# Editing a nanobody against a Pseudomonas needle co-chaperone

The target is an EscE/YscE/SsaE family co-chaperone for the type III secretion needle protein of Pseudomonas.

Target sequence: MARITYLEDALFADTQGILRRHLLDSLRQAEARVRGQLRQPQPAARFQALEQCANACASAAQVIEILWGRYHSPMQDIRGAR

Starting nanobody: EVQLVESGGGLVQPGGSLRLSCAASGFIFLISLMSWVRQAPGKGLEWVSYINFGGITINYADSVKGRFTISRDNSKNTLYLQMNSLRAEDTASYYCARTRYRTKSPDVWGQGTLVTVSS

Computed backbone of the complex, before any changes:
């Protein structure tokens, strides 16, 4: 049985999707801020770090949607895979 | 690495006010269920208040309702407890805690800050 992280515990308890929406909004805002910085001059190493940060925000948003969907879809049993 | 650091405790007269702060680091504060727990001298732990990630779901122990207000500032990773109309029975060490949603059990504790309500 896999150990459950704090984020997984929180998303599992989020039956109404309020935490999910809050997290997605926060990640999208963070991504937008980072991509705004990418339009400004900066050293190549910093450009690369900012680009990776923006991609990480987008990837985190995808993971949150997938996890939430697994936990709260009536057609999917998230406990059965364990 | 995960830390909660309380501050704002002190000596105050009955009827006075104090504001406690709890600075969080090393975890994602934004998603966290946060609580205040207190321990009066020589007594057990008493849950005081809880606030969910969005600040929408807030609960208080009956002993503090109407006098204490829990709040959070997610941009500063900080939890607050505004304590008004303080009484001698509010004298305790106040602990900030991160609490798991499913069990309501704290999994991270601060070191506490002492509040003494005395003439």
């Amino acid at each position: 049985m896999a150990r459950i992280t704090y984020l997984e515990d929180a998303l599992f308890a989020d039956t109404q999707g309020i935490l999910r929406r809050h997290l997605l909004d926060s990640l999208r805002q963070a991504e937008a801020r980072v991509r705004g910085q990418l339009r400004q001059p900066q050293p190549a190493a910093r450009f690369q770090a900012l680009e990776q940060c923006a991609n990480a925000c987008a990837s985190a948003a995808q993971v949150i949607e997938i996890l939430w969907g697994r936990y709260h879809s009536p057609m999917q049993d998230i406990r059965g895979a364990r | 690495e995960v830390q909660l650091v309380e501050s704002g405790g002190g000596l105050v007269q009955p009827g006075g006010s104090l504001r406690l702060s709890c600075a969080a680091s090393g975890f994602i504060f934004l998603i966290s269920l946060m609580s205040w727990v207190r321990q009066a001298p020589g007594k057990g732990l008493e849950w005081v208040s809880y606030i969910n990630f969005g600040g929408i779901t807030i609960n208080y122990a009956d002993s503090v309702k109407g006098r204490f207000t829990i709040s959070r500032d997610n941009s500063k990773n900080t939890l607050y407890l505004q304590m008004n109309s303080l009484r001698a029975e509010d004298t305790a060490s106040y602990y900030c805690a991160r609490t798991r949603y499913r069990t309501k059990s704290p999994d991270v504790w601060g070191q506490g800050t002492l509040v003494t309500v005395s003439s």

The site is a helical surface running from the target's Tyr6 to Ser26, with exposed hydrophobic side chains and the acidic Asp9. Numbering is sequential along each chain, and every nanobody residue discussed is numbered 30 or higher, every target residue lower. All structures and effects of edits here come from computational prediction, not measurement. Each trial edits the best design so far, called the parent.

## L30W/F53W

What do two tryptophans do here? Leu30 in CDR1 rests against the target's His22, while Phe53 in CDR2 meets Ile18, Leu19 and His22.

The pair is predicted to boost binding and becomes the parent. Trp53 keeps the same partners, and Trp30 adds Leu19 and Leu23, although Ile31 loses Leu23. The broad rings probably cover more of this hydrophobic patch.

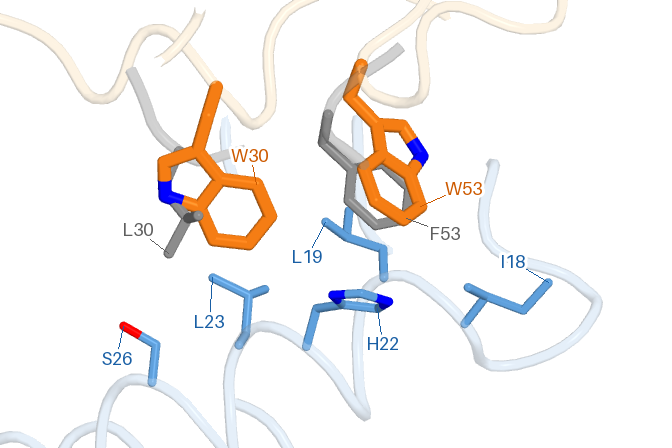
L30W/F53W beside the target's Ile18, Leu19, His22 and Leu23, with old side chains gray, new ones orange and target residues blue. Throughout, dashed lines are the polar contacts of just the one model drawn; the text counts only contacts that most of the models share.

## L33I/Y101N/R102S

How do smaller polar residues fare in CDR3? Tyr101 contacts the target's Tyr6, Ala10 and Ala13 and hydrogen-bonds to Asp9 through backbone, while Arg102 lies against Asp9 and Phe12. Leu33, switched to its isomer, has a backbone hydrogen bond with Tyr6.

The variant comes out far behind in the prediction, with no reliable placement. Asparagine and serine may leave too much surface uncovered.

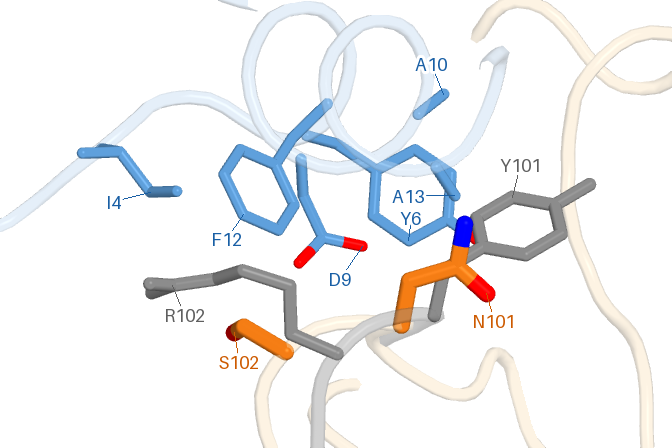
Y101N/R102S overlaid on the parent's pose near the target's Tyr6, Asp9 and Phe12.

## R98I/R102V

Can branched hydrophobic residues replace two CDR3 arginines? Arg98 leans on the target's Tyr6, and Arg102 on Asp9 and Phe12.

The modelled interaction gets much weaker, and the docking is uncertain. Both replacements are shorter, so lost reach is one possible cause.

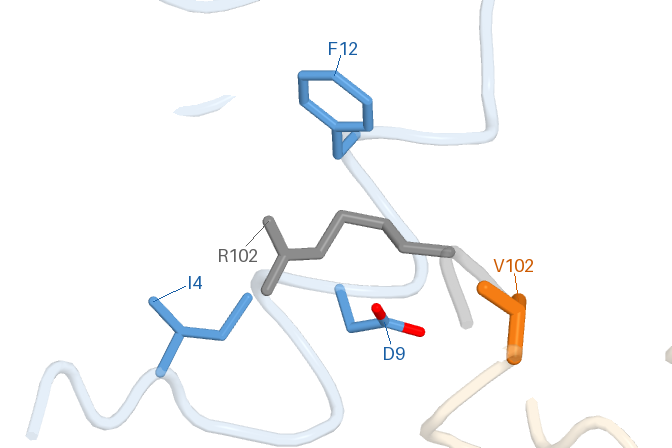
R102V superimposed on the parent's pose by the target's Asp9 and Phe12.

## Y101H/R102Y

What about histidine and tyrosine side by side? The parent's Tyr101 and Arg102 together span the target from Tyr6 to Ala13.

This is predicted to diminish binding sharply. Without a dependable pose, there are no contacts to explain why.

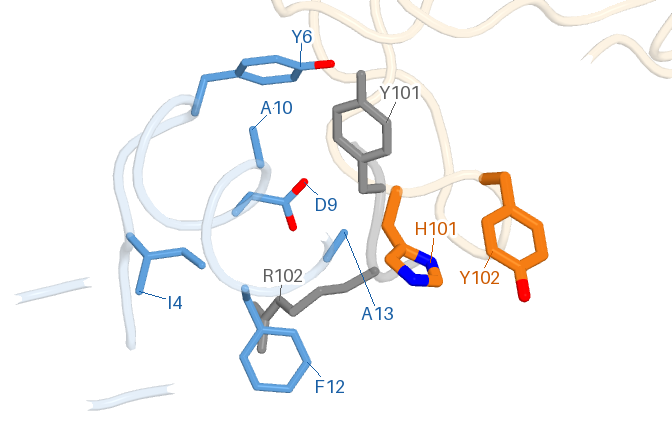
Y101H/R102Y laid over the parent's pose near the target's Tyr6, Asp9 and Phe12.

## G55E/R102Y

How does Tyr102 do alongside a CDR2 glutamate? Gly55 has no consistent target contact, while Arg102 touches Asp9 and Phe12.

The design comes out behind in the prediction. Glu55 finds no steady partner, and Tyr102 keeps only Phe12. Trp30, Ile31 and Arg100 also shed contacts, suggesting a looser fit overall.

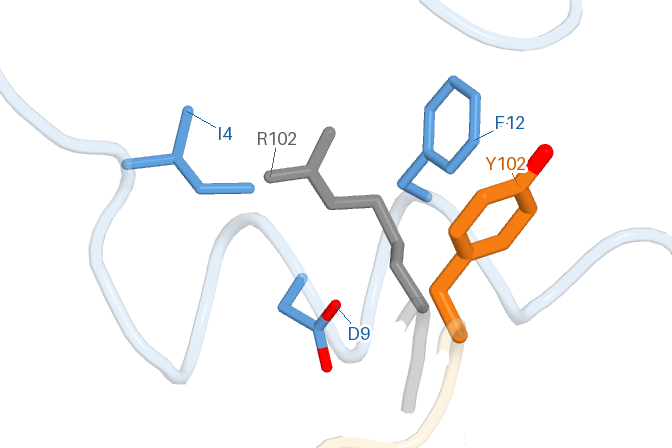
R102Y next to the target's Asp9 and Phe12.

## S32E/T99I

What happens with larger residues around the target's Tyr6? Ser32 sits against it, and Thr99 shares a backbone hydrogen bond with it.

Predicted binding drops steeply, and no pose is convincing. Crowding or a buried charge could be responsible.

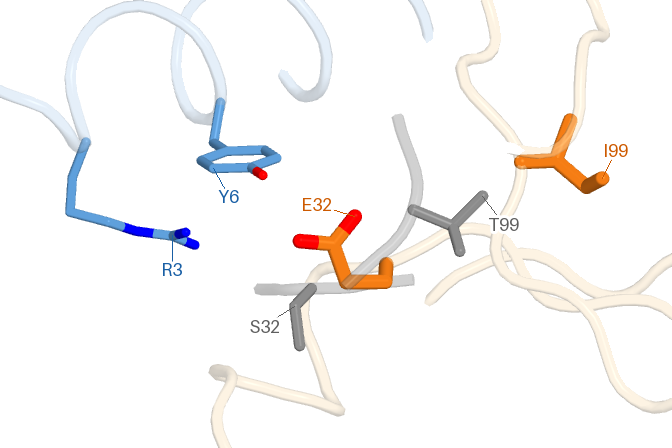
S32E/T99I near the target's Arg3 and Tyr6.

## Y101K/R102V/D107Q

What if CDR3's charges are rearranged? Tyr101 and Arg102 flank the target's Asp9, while Asp107 only grazes Tyr6.

The modelled interaction becomes far weaker, leaving the placement unresolved. Lysine could in principle pair with Asp9, but it lacks a flat ring to lay against Tyr6 and Ala10.

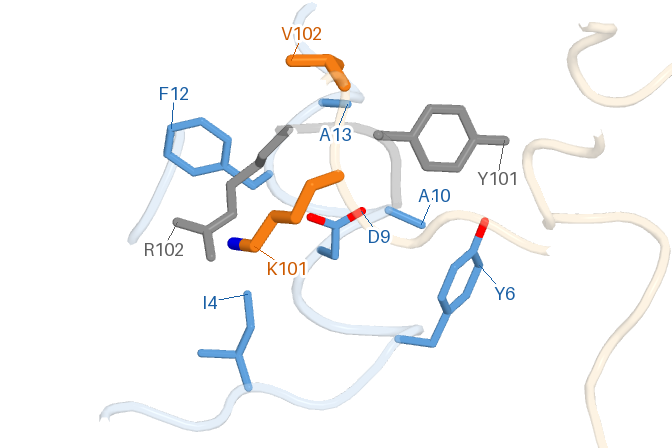
Y101K/R102V overlaid on the parent's pose around the target's Tyr6, Asp9 and Phe12.

## R98L/R100W/D107F

How does the target's Tyr6 respond to more hydrophobic neighbors? Arg98 contacts it and Asp107 brushes it. Arg100 touches Tyr6 and Asp9 and hydrogen-bonds to the backbone of Ile4.

These edits are predicted to diminish binding. All three new residues meet Tyr6, and Trp100 keeps Asp9, but the Ile4 bond disappears and Ile31 loses Leu19. The added hydrophobic contact apparently does not make up for what is lost.

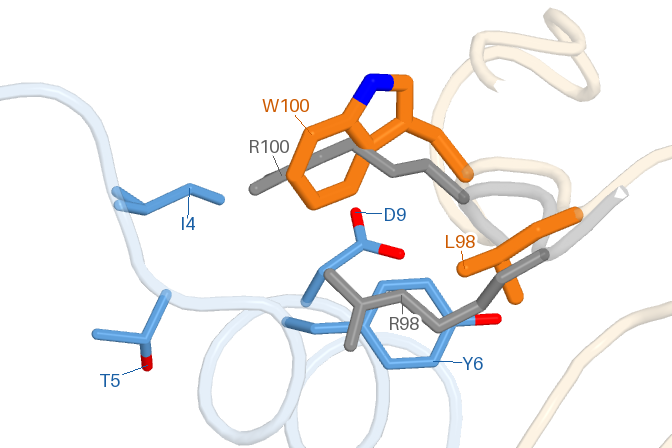
R98L/R100W by the target's Ile4, Tyr6 and Asp9.

## I31L/L33I/Y101F

What do three conservative swaps do? Ile31 nestles among the target's Tyr6, Leu7 and Leu19. Leu33 bonds to Tyr6 through backbone, and Tyr101 reaches from Tyr6 to Ala13.

The variant falls far behind in the prediction and has no trustworthy pose. Side-chain branching or the missing hydroxyl may matter, but this trial cannot separate them.

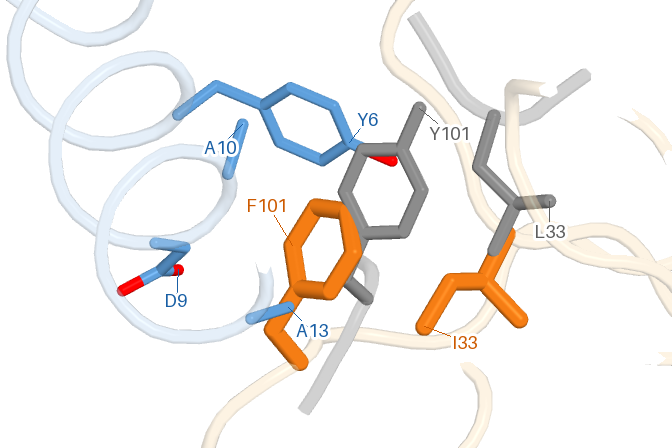
L33I/Y101F near the target's Tyr6, Asp9, Ala10 and Ala13.

## T99V/Y101H/R102Y

How does the histidine and tyrosine pair behave with valine at 99? Thr99 has its backbone bond with the target's Tyr6, while Tyr101 and Arg102 cover Asp9 and its neighbors.

The modelled interaction gets stronger, and all three edits carry forward. Val99 keeps the Tyr6 bond. His101 lies against Tyr6, Asp9 and Ala10, Tyr102 meets Phe12, and both make backbone hydrogen bonds with Asp9. Arg100 gives up Ile4 and Tyr6.

Only T99V separates this design from Y101H/R102Y, so it makes the difference in this setting. Trading a hydroxyl for a methyl may help seat the loop, though Val99's own contacts don't show how.

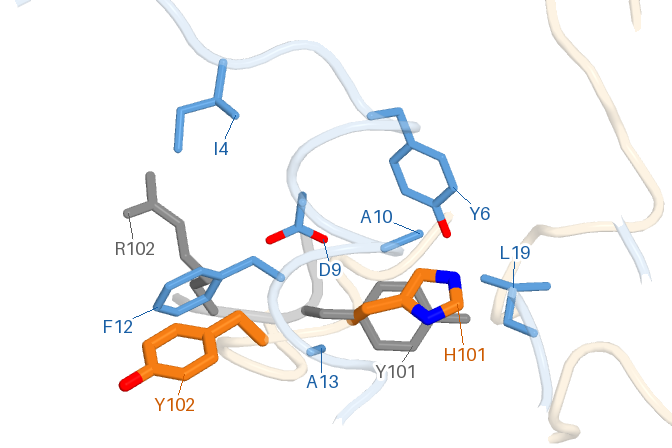
Y101H/R102Y with the target's Tyr6, Asp9, Ala10 and Phe12.

## I31L/S32T/R100G

What comes of reshaping CDR1 while removing a CDR3 side chain? Ile31 and Ser32 both touch the target's Tyr6, and Arg100 lies against Asp9.

Binding is predicted to diminish greatly, with no settled pose. Glycine could loosen the loop, or the CDR1 edits could disturb the fit around Tyr6.

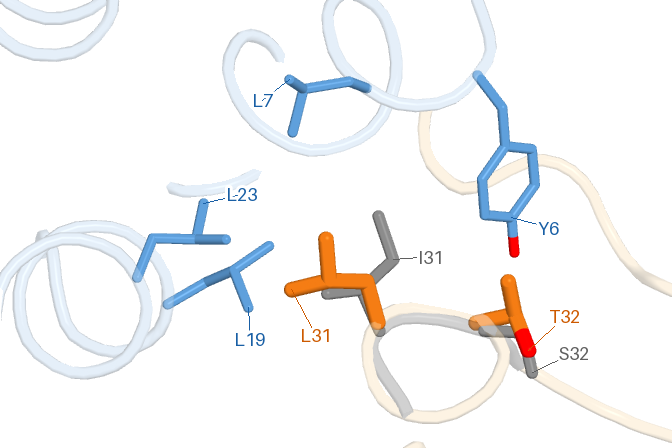
I31L/S32T superimposed on the parent's pose near the target's Tyr6, Leu7 and Leu19.

## I31L/Y102F

What about moving one methyl and removing one hydroxyl? Ile31 contacts the target's Tyr6, Leu7 and Leu19, while Tyr102 engages Asp9 and Phe12.

The prediction puts this far behind, without a credible docking. Every variant carrying I31L has fared this way, hinting that isoleucine's shape matters, though the edit never appears alone.

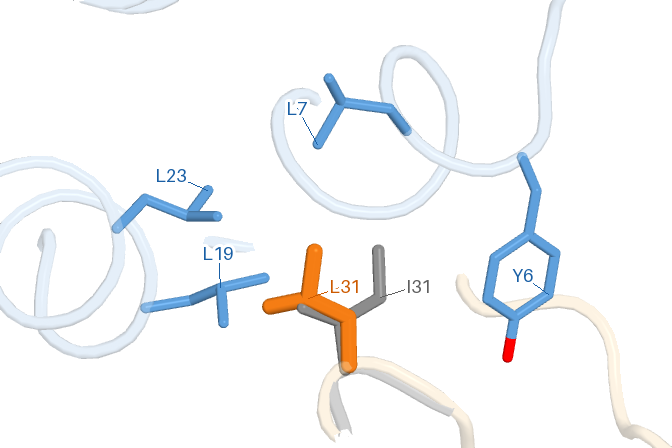
I31L laid over the parent's pose among the target's Tyr6, Leu7 and Leu19.

## W30I/H101Y

What if position 30 shrinks and 101 returns to tyrosine? Trp30 covers the target's Leu19, His22 and Leu23, and His101 meets Tyr6, Asp9 and Ala10.

The modelled interaction weakens greatly. Tyr101 recovers its original contacts, but Ile30 merely skims His22. Lost hydrophobic coverage at 30 is a likely contributor.

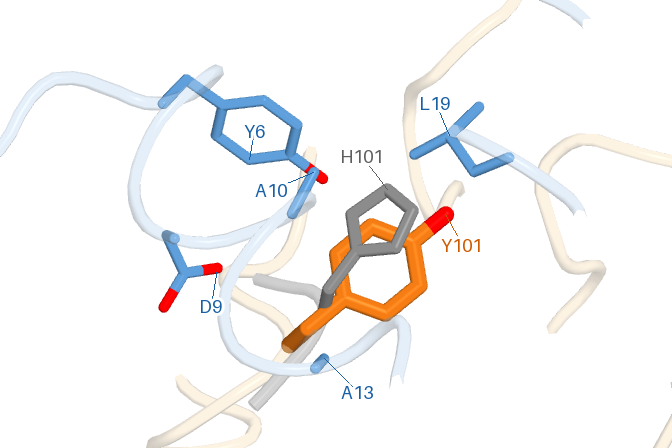
H101Y beside the target's Tyr6, Asp9, Ala10 and Ala13.

## R98L/Y102L

Can leucine serve at two CDR3 positions? Arg98 rests on the target's Tyr6, and Tyr102 on Phe12, with a backbone bond to Asp9.

This comes out far behind in the prediction, its placement uncertain. Leucine may reach these aromatic residues less well than a long arginine or another ring.

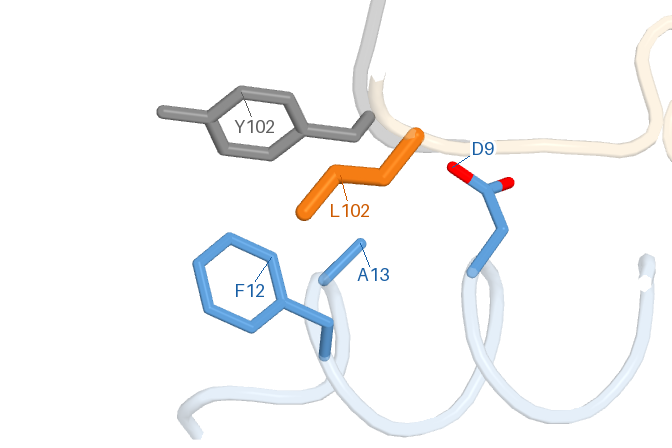
Y102L overlaid on the parent's pose by the target's Asp9, Phe12 and Ala13.

## G54L/I56D

What do edits at the edge of the interface do? Neither Gly54 nor Ile56 in CDR2 consistently touches the target.

They are predicted to boost binding, and this becomes the parent. Leu54 only brushes the target's His22, and Asp56 has no regular partner. The contacts don't explain the gain, which might come from a change in loop shape.

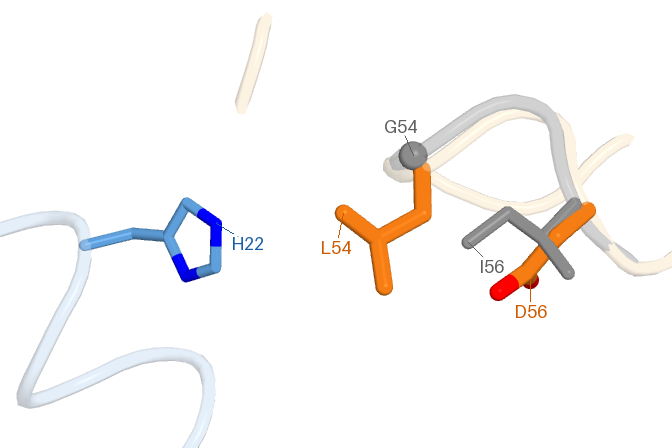
G54L/I56D near the target's His22.

## V99T/R100A/Y102F

How does CDR3 take a restored threonine and two trimmed side chains? Val99 bonds through backbone with the target's Tyr6, Arg100 touches Asp9, and Tyr102 engages Asp9 and Phe12.

The modelled interaction gets much weaker, and no pose is reliable. That fits His101's earlier apparent need for Val99, though the other edits may contribute.

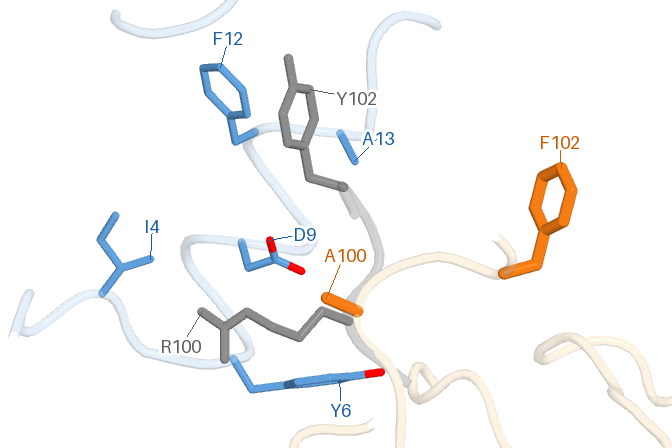
R100A/Y102F superimposed on the parent's pose near the target's Asp9 and Phe12.

## S32V/H101M

What happens when two polar residues turn hydrophobic? Ser32 and His101 both contact the target's Tyr6, and His101 also meets Asp9 and Ala10.

The edits are predicted to diminish binding severely, leaving the docking in doubt. Valine may crowd Tyr6, and flexible methionine may substitute poorly for a ring.

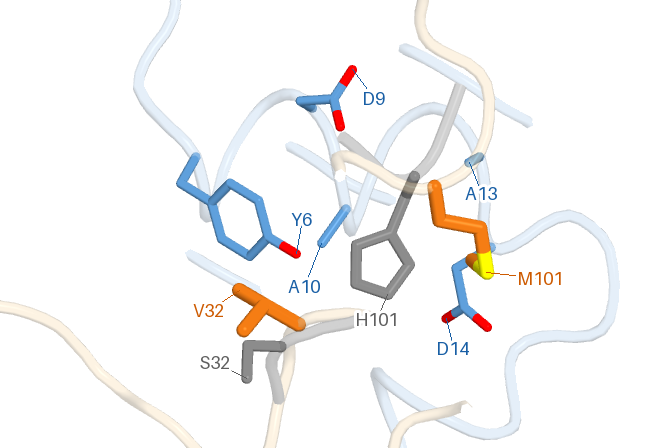
S32V/H101M laid over the parent's pose near the target's Tyr6, Asp9 and Ala10.

## The resulting design

The best design carries L30W/F53W/G54L/I56D/T99V/Y101H/R102Y. It comes out far ahead of the start in the prediction, with moderate confidence in the interface.

Final sequence: EVQLVESGGGLVQPGGSLRLSCAASGFIFWISLMSWVRQAPGKGLEWVSYINWLGDTINYADSVKGRFTISRDNSKNTLYLQMNSLRAEDTASYYCARVRHYTKSPDVWGQGTLVTVSS

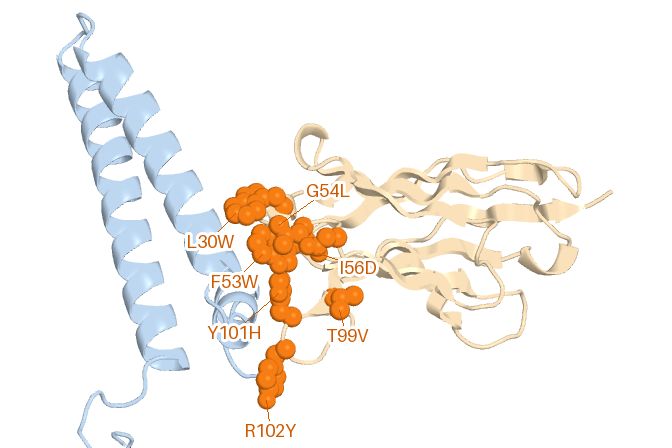
The final complex, with the target pale blue, the nanobody pale orange and side chains that differ from the start as orange spheres.

## What this target wants

The predictions favor large aromatic side chains at nanobody positions 30 and 53, covering the target's Ile18, Leu19, His22 and Leu23. Around the target's Tyr6, they favor keeping branched Ile31, small Ser32 and long Arg98, along with the backbone hydrogen bonds at Leu33 and Val99.

At the target's Asp9 and Phe12, they favor Arg100 followed by two polar rings, His101 and Tyr102, provided position 99 is valine. Leu54 with Asp56 is also favored, despite little direct contact.

The changes to avoid are shrinking position 30, swapping Ile31 for leucine, enlarging Ser32, replacing Arg98 or Arg100, and putting non-aromatic residues at 101 or short ones at 102. Because edits came in groups, these warnings are firmer for the combinations tried than for any single residue.